The target is a putative metal-binding protein from Novispirillum itersonii.

Target sequence: MTTEIIVCETCRHPDGTREKDGRTGGDALTETLRDAVASEDGIVIRTMKCLMACDRNCTAHVRAPGKMAYTLGRLSAEDESAGALLEYVRAYQKSETGVVPFRDWPQGVKGKFVSRAPAIGYDG

Starting nanobody, numbered sequentially along its chain: QVQLQESGGGLVQPGGSLRLSCAASGSTFGIEYMGWYRQAPGKQRELVAAITRFGDIDYADSVKGRFTISRDNAKNTVYLQMNSLKPEDTAVYYCTAGDYLRGKPYWGQGTQVTVSS

Predicted structure:
């Protein structure tokens, strides 16, 4: 079972800067996440052009089959931010529903949730 | 720029009840979660209960079944109903909130709860 992190390609860095070293916030975040994730972790880093949350840059969407999916914002490529996202995603992997108890939220993701979506087939 | 105002602490006998309230004011539109932590003398501050804007609730194992957190979104107020209180619940209880814009939690000044014969 694969958990996806889908990063917004076109996001600015959280400080509003469009590019640093020729990379958007999304490009930089994607590179950092790919460098930190081993192939056996069950985590796939994907990108798309826009997650429709431009004022919350940089954004990423976390999903897996049968689980609540979440979009987070104000993420950066800095090790603390990307590391917090990955800690959160590892807790998400262990959750059967995709809901991570508040006690397990890393400090770096508190305050960063933008939205959520239910799994396909959710009956309420 | 969120301010948290706690109330409801006090002295109570074992087995008694208290209800804590925490009202958030200021720029409250981005509040993602509110909750309660506590700190007893000589101990680390620990989570008691939290409620997210999604409605998800988390309790410390030591208070499950005895404490209930609830939120009035219209008033930006969180409540902690504490029943069946025990001496080990004695602590300063801190309200906390976090929002999207700040990245650090807001904290109240704390309210003392003392459970003693």
């Amino acid at each position: 079972m694969t958990t996806e992190i889908i990063v917004c390609e076109t996001c600015r860095h959280p400080d509003g800067t469009r590019e640093k070293d020729g990379r958007t916030g999304g490009d930089a975040l994607t590179e950092t996440l790919r460098d930190a994730v081993a192939s056996e972790d069950g985590i796939v880093i994907r990108t798309m052009k826009c997650l429709m949350a431009c004022d919350r840059n940089c954004t990423a969407h976390v999903r897996a089959p049968g689980k609540m999916a979440y979009t987070l914002g104000r993420l950066s490529a800095e090790d603390e931010s990307a590391g917090a996202l990955l800690e959160y995603v590892r807790a998400y992997q262990k959750s059967e529903t995709g809901v991570v108890p508040f006690r397990d939220w890393p400090q770096g993701v508190k305050g960063k949730f933008v939205s959520r979506a239910p799994a396909i087939g959710y009956d309420g | 720029q969120v301010q948290l105002q706690e109330s409801g602490g006090g002295l109570v006998q074992p087995g008694g009840s208290l209800r804590l309230s925490c009202a958030a004011s200021g720029s409250t539109f981005g509040i993602e979660y509110m909750g309660w932590y506590r700190q007893a003398p000589g101990k680390q501050r620990e989570l008691v209960a939290a409620i997210t804007r999604f409605g998800d609730i988390d309790y410390a194992d030591s208070v499950k079944g005895r404490f209930t957190i609830s939120r009035d979104n219209a008033k930006n107020t969180v409540y902690l109903q504490m029943n069946s209180l025990k001496p080990e619940d004695t602590a300063v209880y801190y309200c906390t909130a976090g929002d999207y814009l700040r990245g650090k939690p807001y904290w109240g000044q704390g309210t003392q709860v003392t459970v003693s014969s």

All structures and binding effects described here are computed, not measured.

The first variant, D58E, alters a CDR2 aspartate that forms a salt bridge with target Arg103 and hydrogen-bonds to the backbone of Phe102 and Arg103. With this swap, the binder is predicted to bind less strongly. Glu58 cannot be placed reliably, but since the charge is preserved, its extra methylene probably spoils the geometry. The starting design remains the parent sequence.

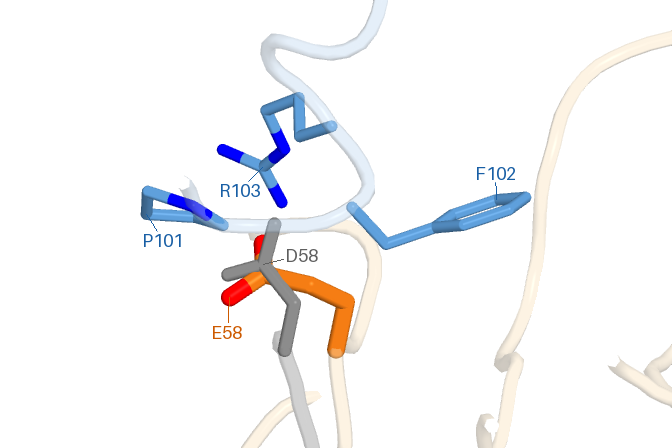
D58E is shown near target Pro101, Phe102 and Arg103, with the old side chain gray, the new one orange and the target blue. These views use one predicted model apiece and draw its polar contacts as dashes; the text goes by what most predictions agree on, which may be fewer bonds.

E32Y/R53I changes two loops. In CDR1, Glu32 rests against target Trp105 and hydrogen-bonds to the backbone from Gly111 to Phe113; in CDR2, Arg53 bonds to the backbone of target Phe113 and Val114. This variant shows poorer predicted binding and is dropped. Its structure is uncertain, and although lost hydrogen bonds are a plausible cause, the pair does not reveal which swap is responsible.

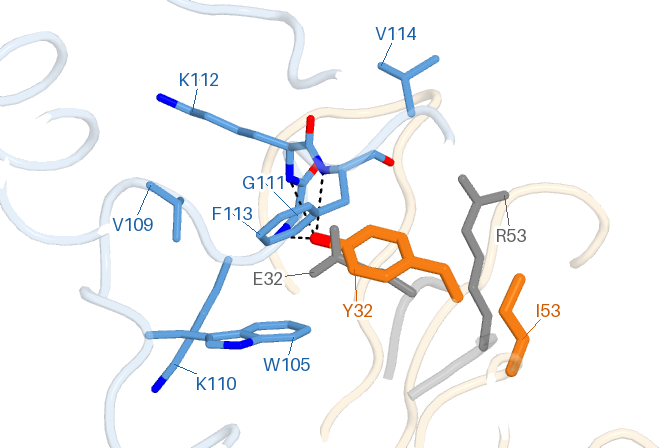
E32Y/R53I is shown with target Trp105 and the stretch from Val109 to Val114.

Y33D replaces a CDR1 tyrosine that lies against target Phe102 and Lys110. In terms of computed binding, the variant is impaired, so Tyr33 stays. No dependable model emerges, but a short carboxylate is presumably a poor substitute for a ring beside the target's phenylalanine, even with a lysine nearby.

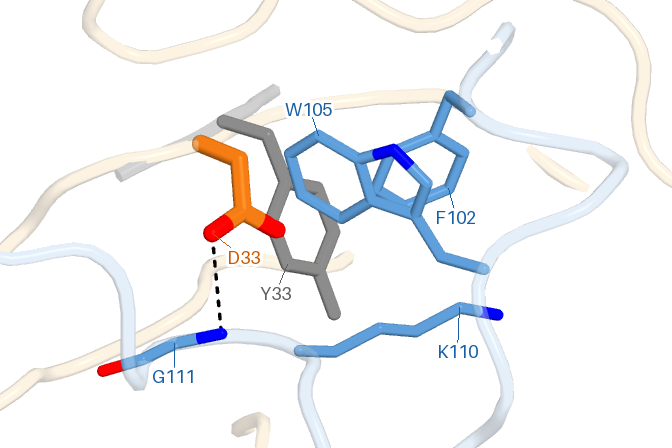
Y33D is shown with target Phe102, Trp105, Lys110 and Gly111.

E32D shortens the binder side chain that reaches the backbone of target Gly111, Lys112 and Phe113. The prediction in brief: likely worse binding. The new contacts are unresolved, though aspartate may simply be too short to make the same hydrogen bonds. The parent sequence keeps Glu32.

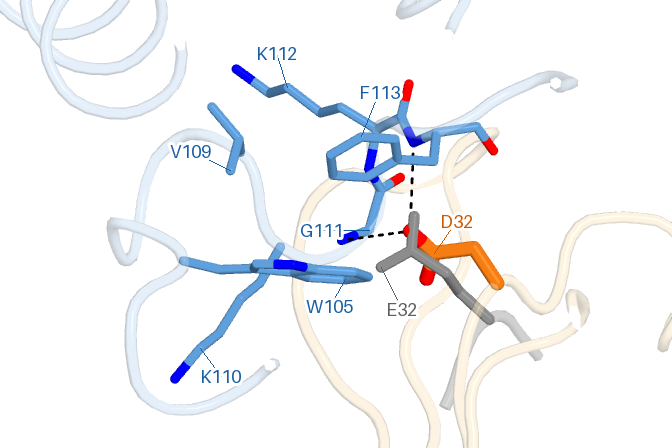
E32D is shown with target Trp105 and Val109 through Phe113.

P105N replaces a CDR3 proline that only grazes target Gln107. If the binder carries this swap, it is expected to bind more strongly. Asn105 settles against target Lys110 and hydrogen-bonds to its backbone, which proline's side chain cannot do. That gain apparently outweighs a lost bond between the backbone of binder Tyr100 and target Arg74, and P105N enters the parent sequence.

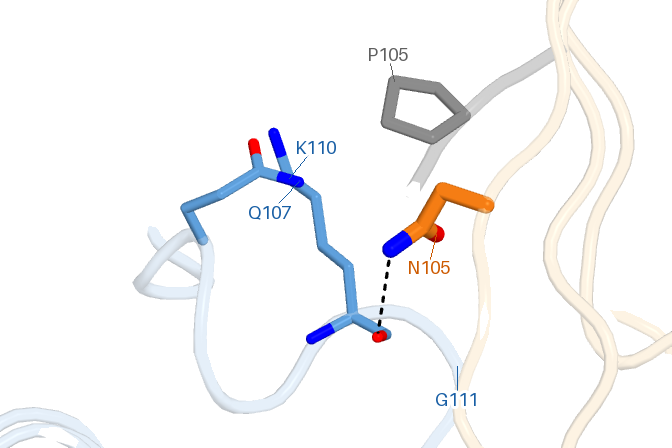
P105N is shown with target Gln107, Lys110 and Gly111.

T52E puts glutamate where a CDR2 threonine touches target Trp105. The variant shows far poorer predicted binding and is discarded. There is no trustworthy structure to inspect, but a longer, charged side chain would probably be hard both to fit and to hydrate against the indole ring.

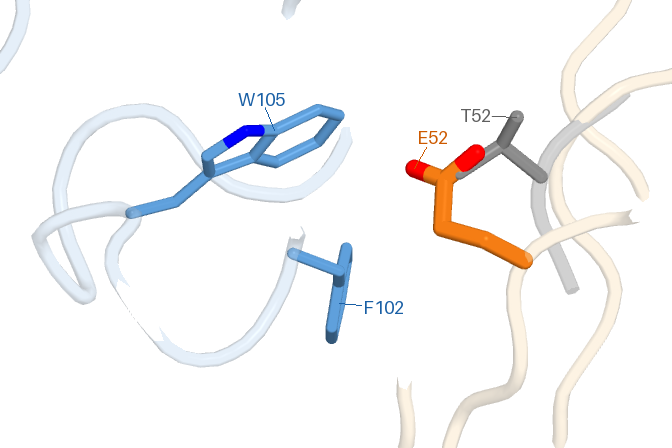
T52E is shown with target Phe102 and Trp105.

F54R changes a CDR2 phenylalanine that nestles among target Tyr70, Phe113, Ser115 and Arg116, with its backbone hydrogen-bonded to that arginine. As for modelled binding, the variant is severely impaired, and Phe54 stays. The bound arrangement is unclear; the swap plausibly sacrifices aromatic packing while bringing a positive charge close to target Arg116.

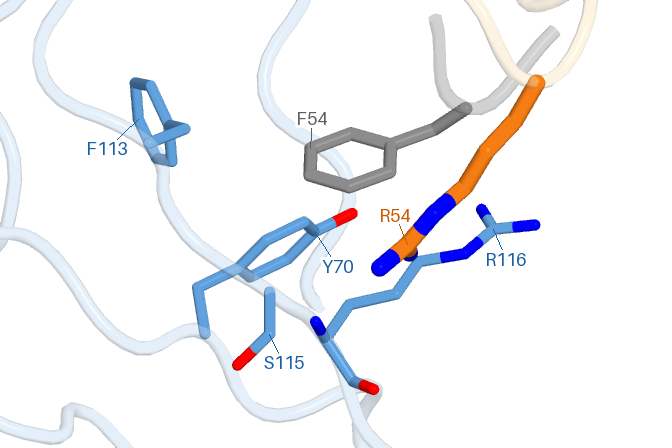
F54R, laid onto the parent's pose, is shown with target Tyr70, Phe113, Ser115 and Arg116.

F54T/N105E removes the same binder ring along with the asparagine that bonds to target Lys110. The short prediction: likely much worse binding. Neither new residue can be located with confidence. Threonine may cover too little surface, and glutamate's side chain cannot donate a hydrogen bond to a backbone carbonyl, but the two effects cannot be separated. Neither swap is kept.

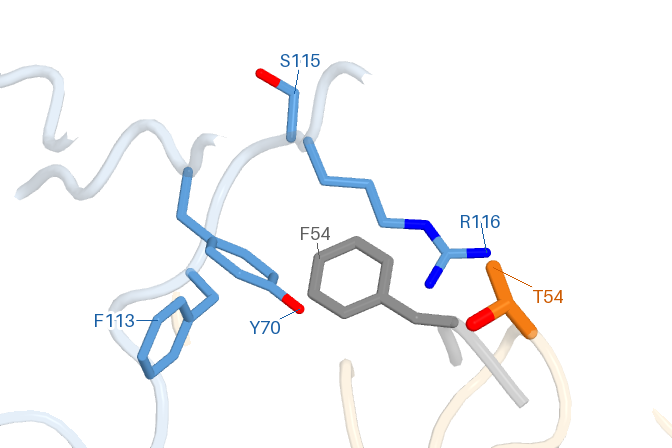
F54T, laid onto the parent's pose, is shown with target Tyr70, Phe113, Ser115 and Arg116.

F54L puts an aliphatic side chain in place of the ring that meets target Tyr70, Phe113, Ser115 and Arg116. Edited this way, the binder is predicted to hold the target less strongly. Leu54 packs against only Arg116, and binder Arg53 loses its bond to the backbone of target Phe113. Hydrophobicity alone seems insufficient where a broad, flat ring can span several residues. The parent sequence is unchanged.

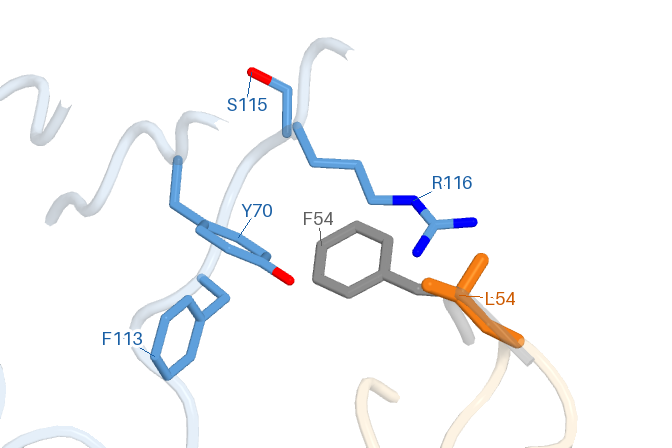
F54L is shown with target Tyr70, Phe113, Ser115 and Arg116.

D99A trims a CDR3 aspartate that makes only glancing contact with target Gly111. This variant shows much poorer computed binding and is set aside. It yields no reliable complex, and the original contact does not explain so large an effect. One possibility is that Asp99 helps hold the binder's loop in shape.

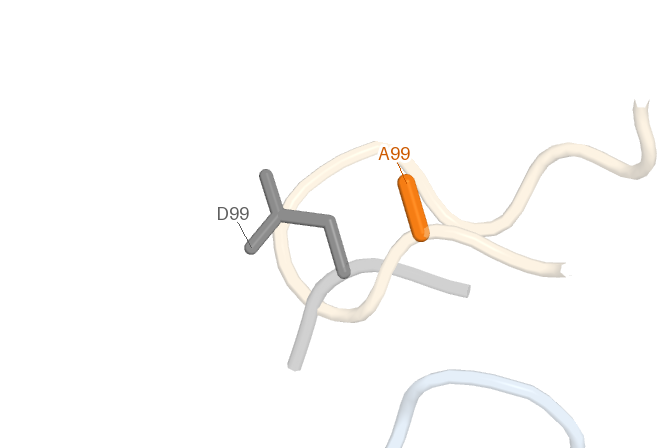
D99A is shown alone, with no target residue close enough to draw.

Y100F removes the hydroxyl from a CDR3 tyrosine that, in the current parent sequence, leans on target Phe113. In predicted binding, the variant is essentially unchanged. Phe100 brushes target Arg56, Gly111, Phe113 and Val114, and the similar outcome suggests that the hydroxyl contributes little. Tyr100 is retained.

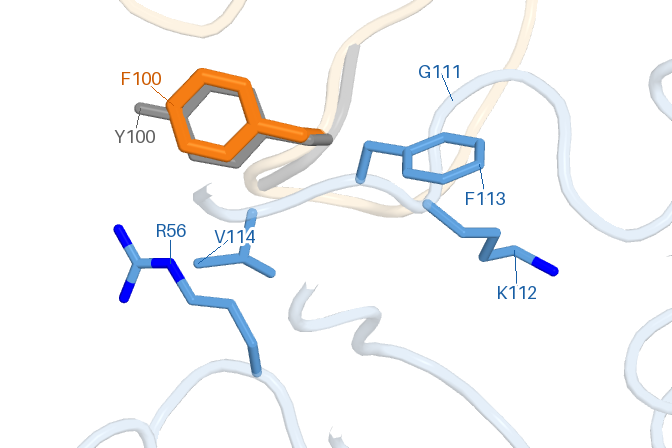
Y100F is shown with target Arg56 and Gly111 through Val114.

E32Y, now on its own, replaces the binder glutamate that touches target Trp105 and bonds to the backbone from Gly111 to Phe113. The computed verdict: likely far worse binding. Tyr32 has no well-defined placement, but a bulky phenol is unlikely to reproduce the carboxylate's bonds. Together with E32D, this suggests that both reach and chemistry matter, and Glu32 stays.

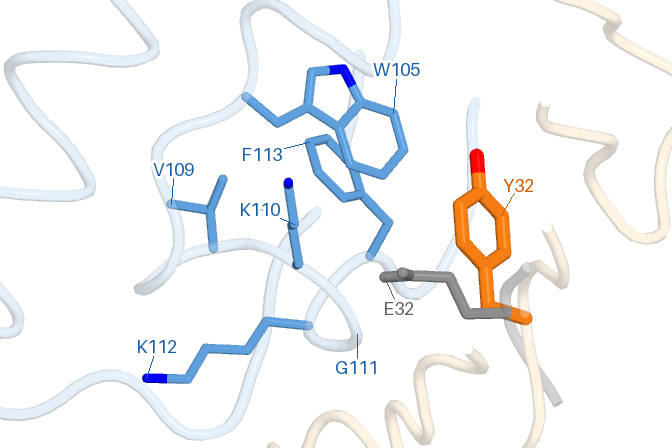
E32Y is shown with target Trp105 and Val109 through Phe113.

G98Y adds a large ring to a CDR3 glycine that scarcely meets target Gly111. With this swap, the binder is expected to bind far less strongly, so the glycine remains. The model is too uncertain for contacts to supply a reason. There may be no room for a side chain, or the loop may need glycine's backbone freedom.

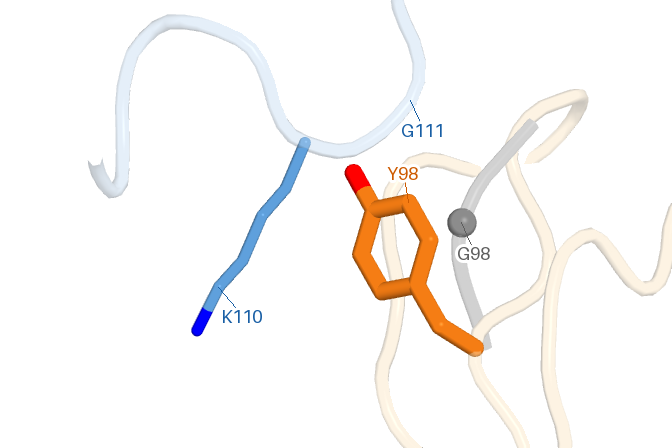
G98Y is shown with target Lys110 and Gly111.

Y33H/Y100H exchanges two binder tyrosines, the first lying against target Phe102 and Lys110 and the second against Phe113. The variant shows better predicted binding, and both swaps join the parent sequence. His33 keeps the same partners. His100 hydrogen-bonds to target Arg56, packs against Arg56 and Lys112 through Val114, and pairs its backbone with that of Gly111.

Meanwhile, binder Tyr37 loses its packing against target Phe102, and binder Arg53 loses its bonds to the target backbone. The new polar contacts at position 100 may more than compensate, although neither swap can be credited alone.

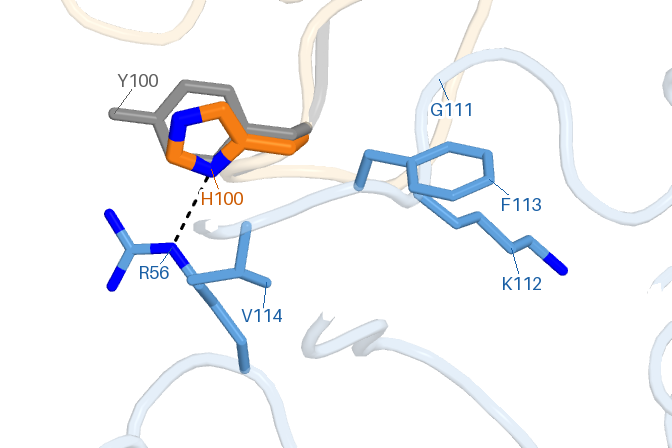
Y100H is shown with target Arg56 and Gly111 through Val114.

H100N replaces the binder histidine that now bonds to target Arg56 and Gly111. In terms of modelled binding, the variant is improved, and it becomes the parent sequence. Asn100 preserves those bonds and adds another to the backbone of target Phe113. It gives up packing against target Val114, and binder Asp58 loses its bond to the backbone of target Phe102. Well-placed hydrogen bonds appear to matter more here than a ring.

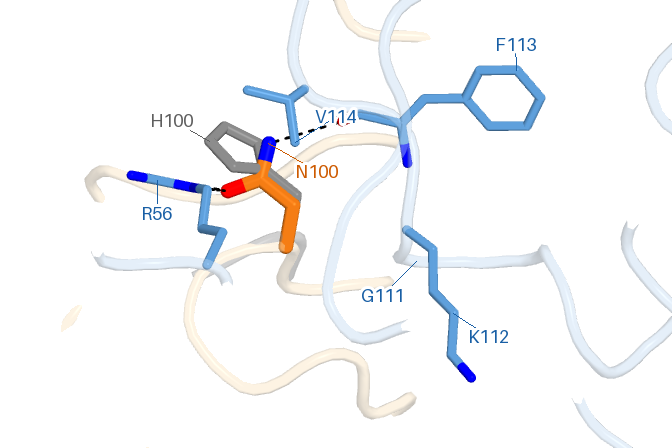
H100N is shown with target Arg56 and Gly111 through Val114.

F54W enlarges the binder ring that sits among target Tyr70, Phe113, Ser115 and Arg116. The prediction in brief: likely better binding, and the swap is kept. Trp54 still packs against target Phe113 and Arg116 and now reaches Trp105, while leaving Tyr70 and Ser115 and losing its backbone bond to Arg116. Binder Asn100 also loses packing against target Lys112 and Phe113. The indole's reach may offset these losses, consistent with the poorer predictions for every nonaromatic replacement tried here.

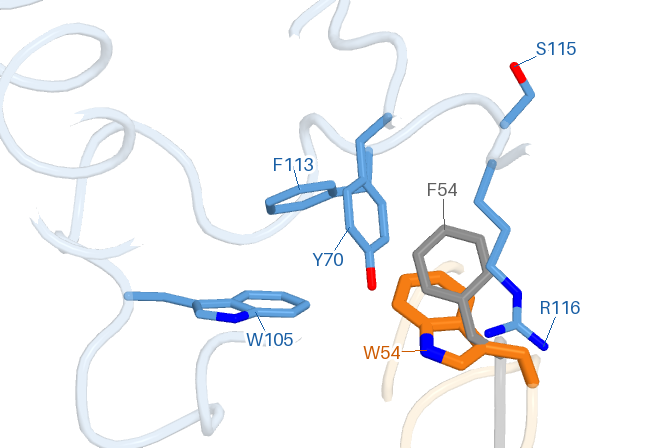
F54W is shown with target Tyr70, Trp105, Phe113, Ser115 and Arg116.

The best design overall is Y33H/F54W/Y100N/P105N, which has a confidently modelled interface and is predicted to bind far better than the starting nanobody.

Final sequence: QVQLQESGGGLVQPGGSLRLSCAASGSTFGIEHMGWYRQAPGKQRELVAAITRWGDIDYADSVKGRFTISRDNAKNTVYLQMNSLKPEDTAVYYCTAGDNLRGKNYWGQGTQVTVSS

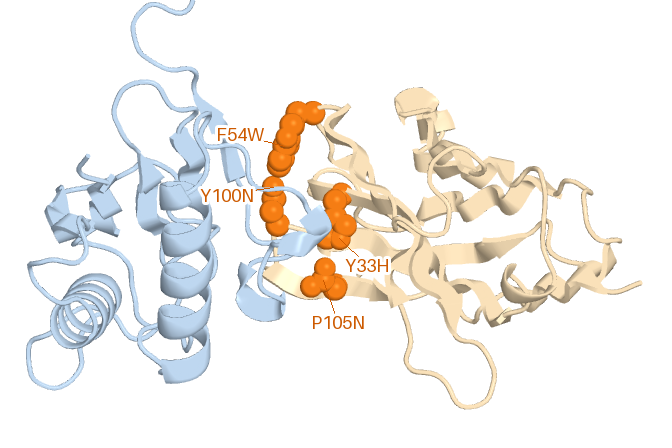
The final complex is shown with the target pale blue, the binder pale orange and the side chains that differ from the start as orange spheres.

Against this target, the predictions favor a binder that hydrogen-bonds to the backbone from Lys110 to Phe113. Glutamate at binder position 32 and asparagines at 100 and 105 do this, with Asn100 also engaging target Arg56. They also favor covering the target's aromatic residues: a large aromatic at binder position 54, preferably tryptophan, against Trp105 and Phe113; a ring at 33 against Phe102; and the compact threonine at 52 against Trp105. Aspartate is preferred over glutamate at binder position 58, where it joins Asp61 in pairing with target Arg103.

The predictions argue against changing the length of the binder's acids at 32 and 58, putting tyrosine at 32, introducing acids at 33 or 52, or giving up the ring at 54. They also favor keeping binder Gly98 and Asp99, whose replacements are costly in the models even though both residues hardly touch the target.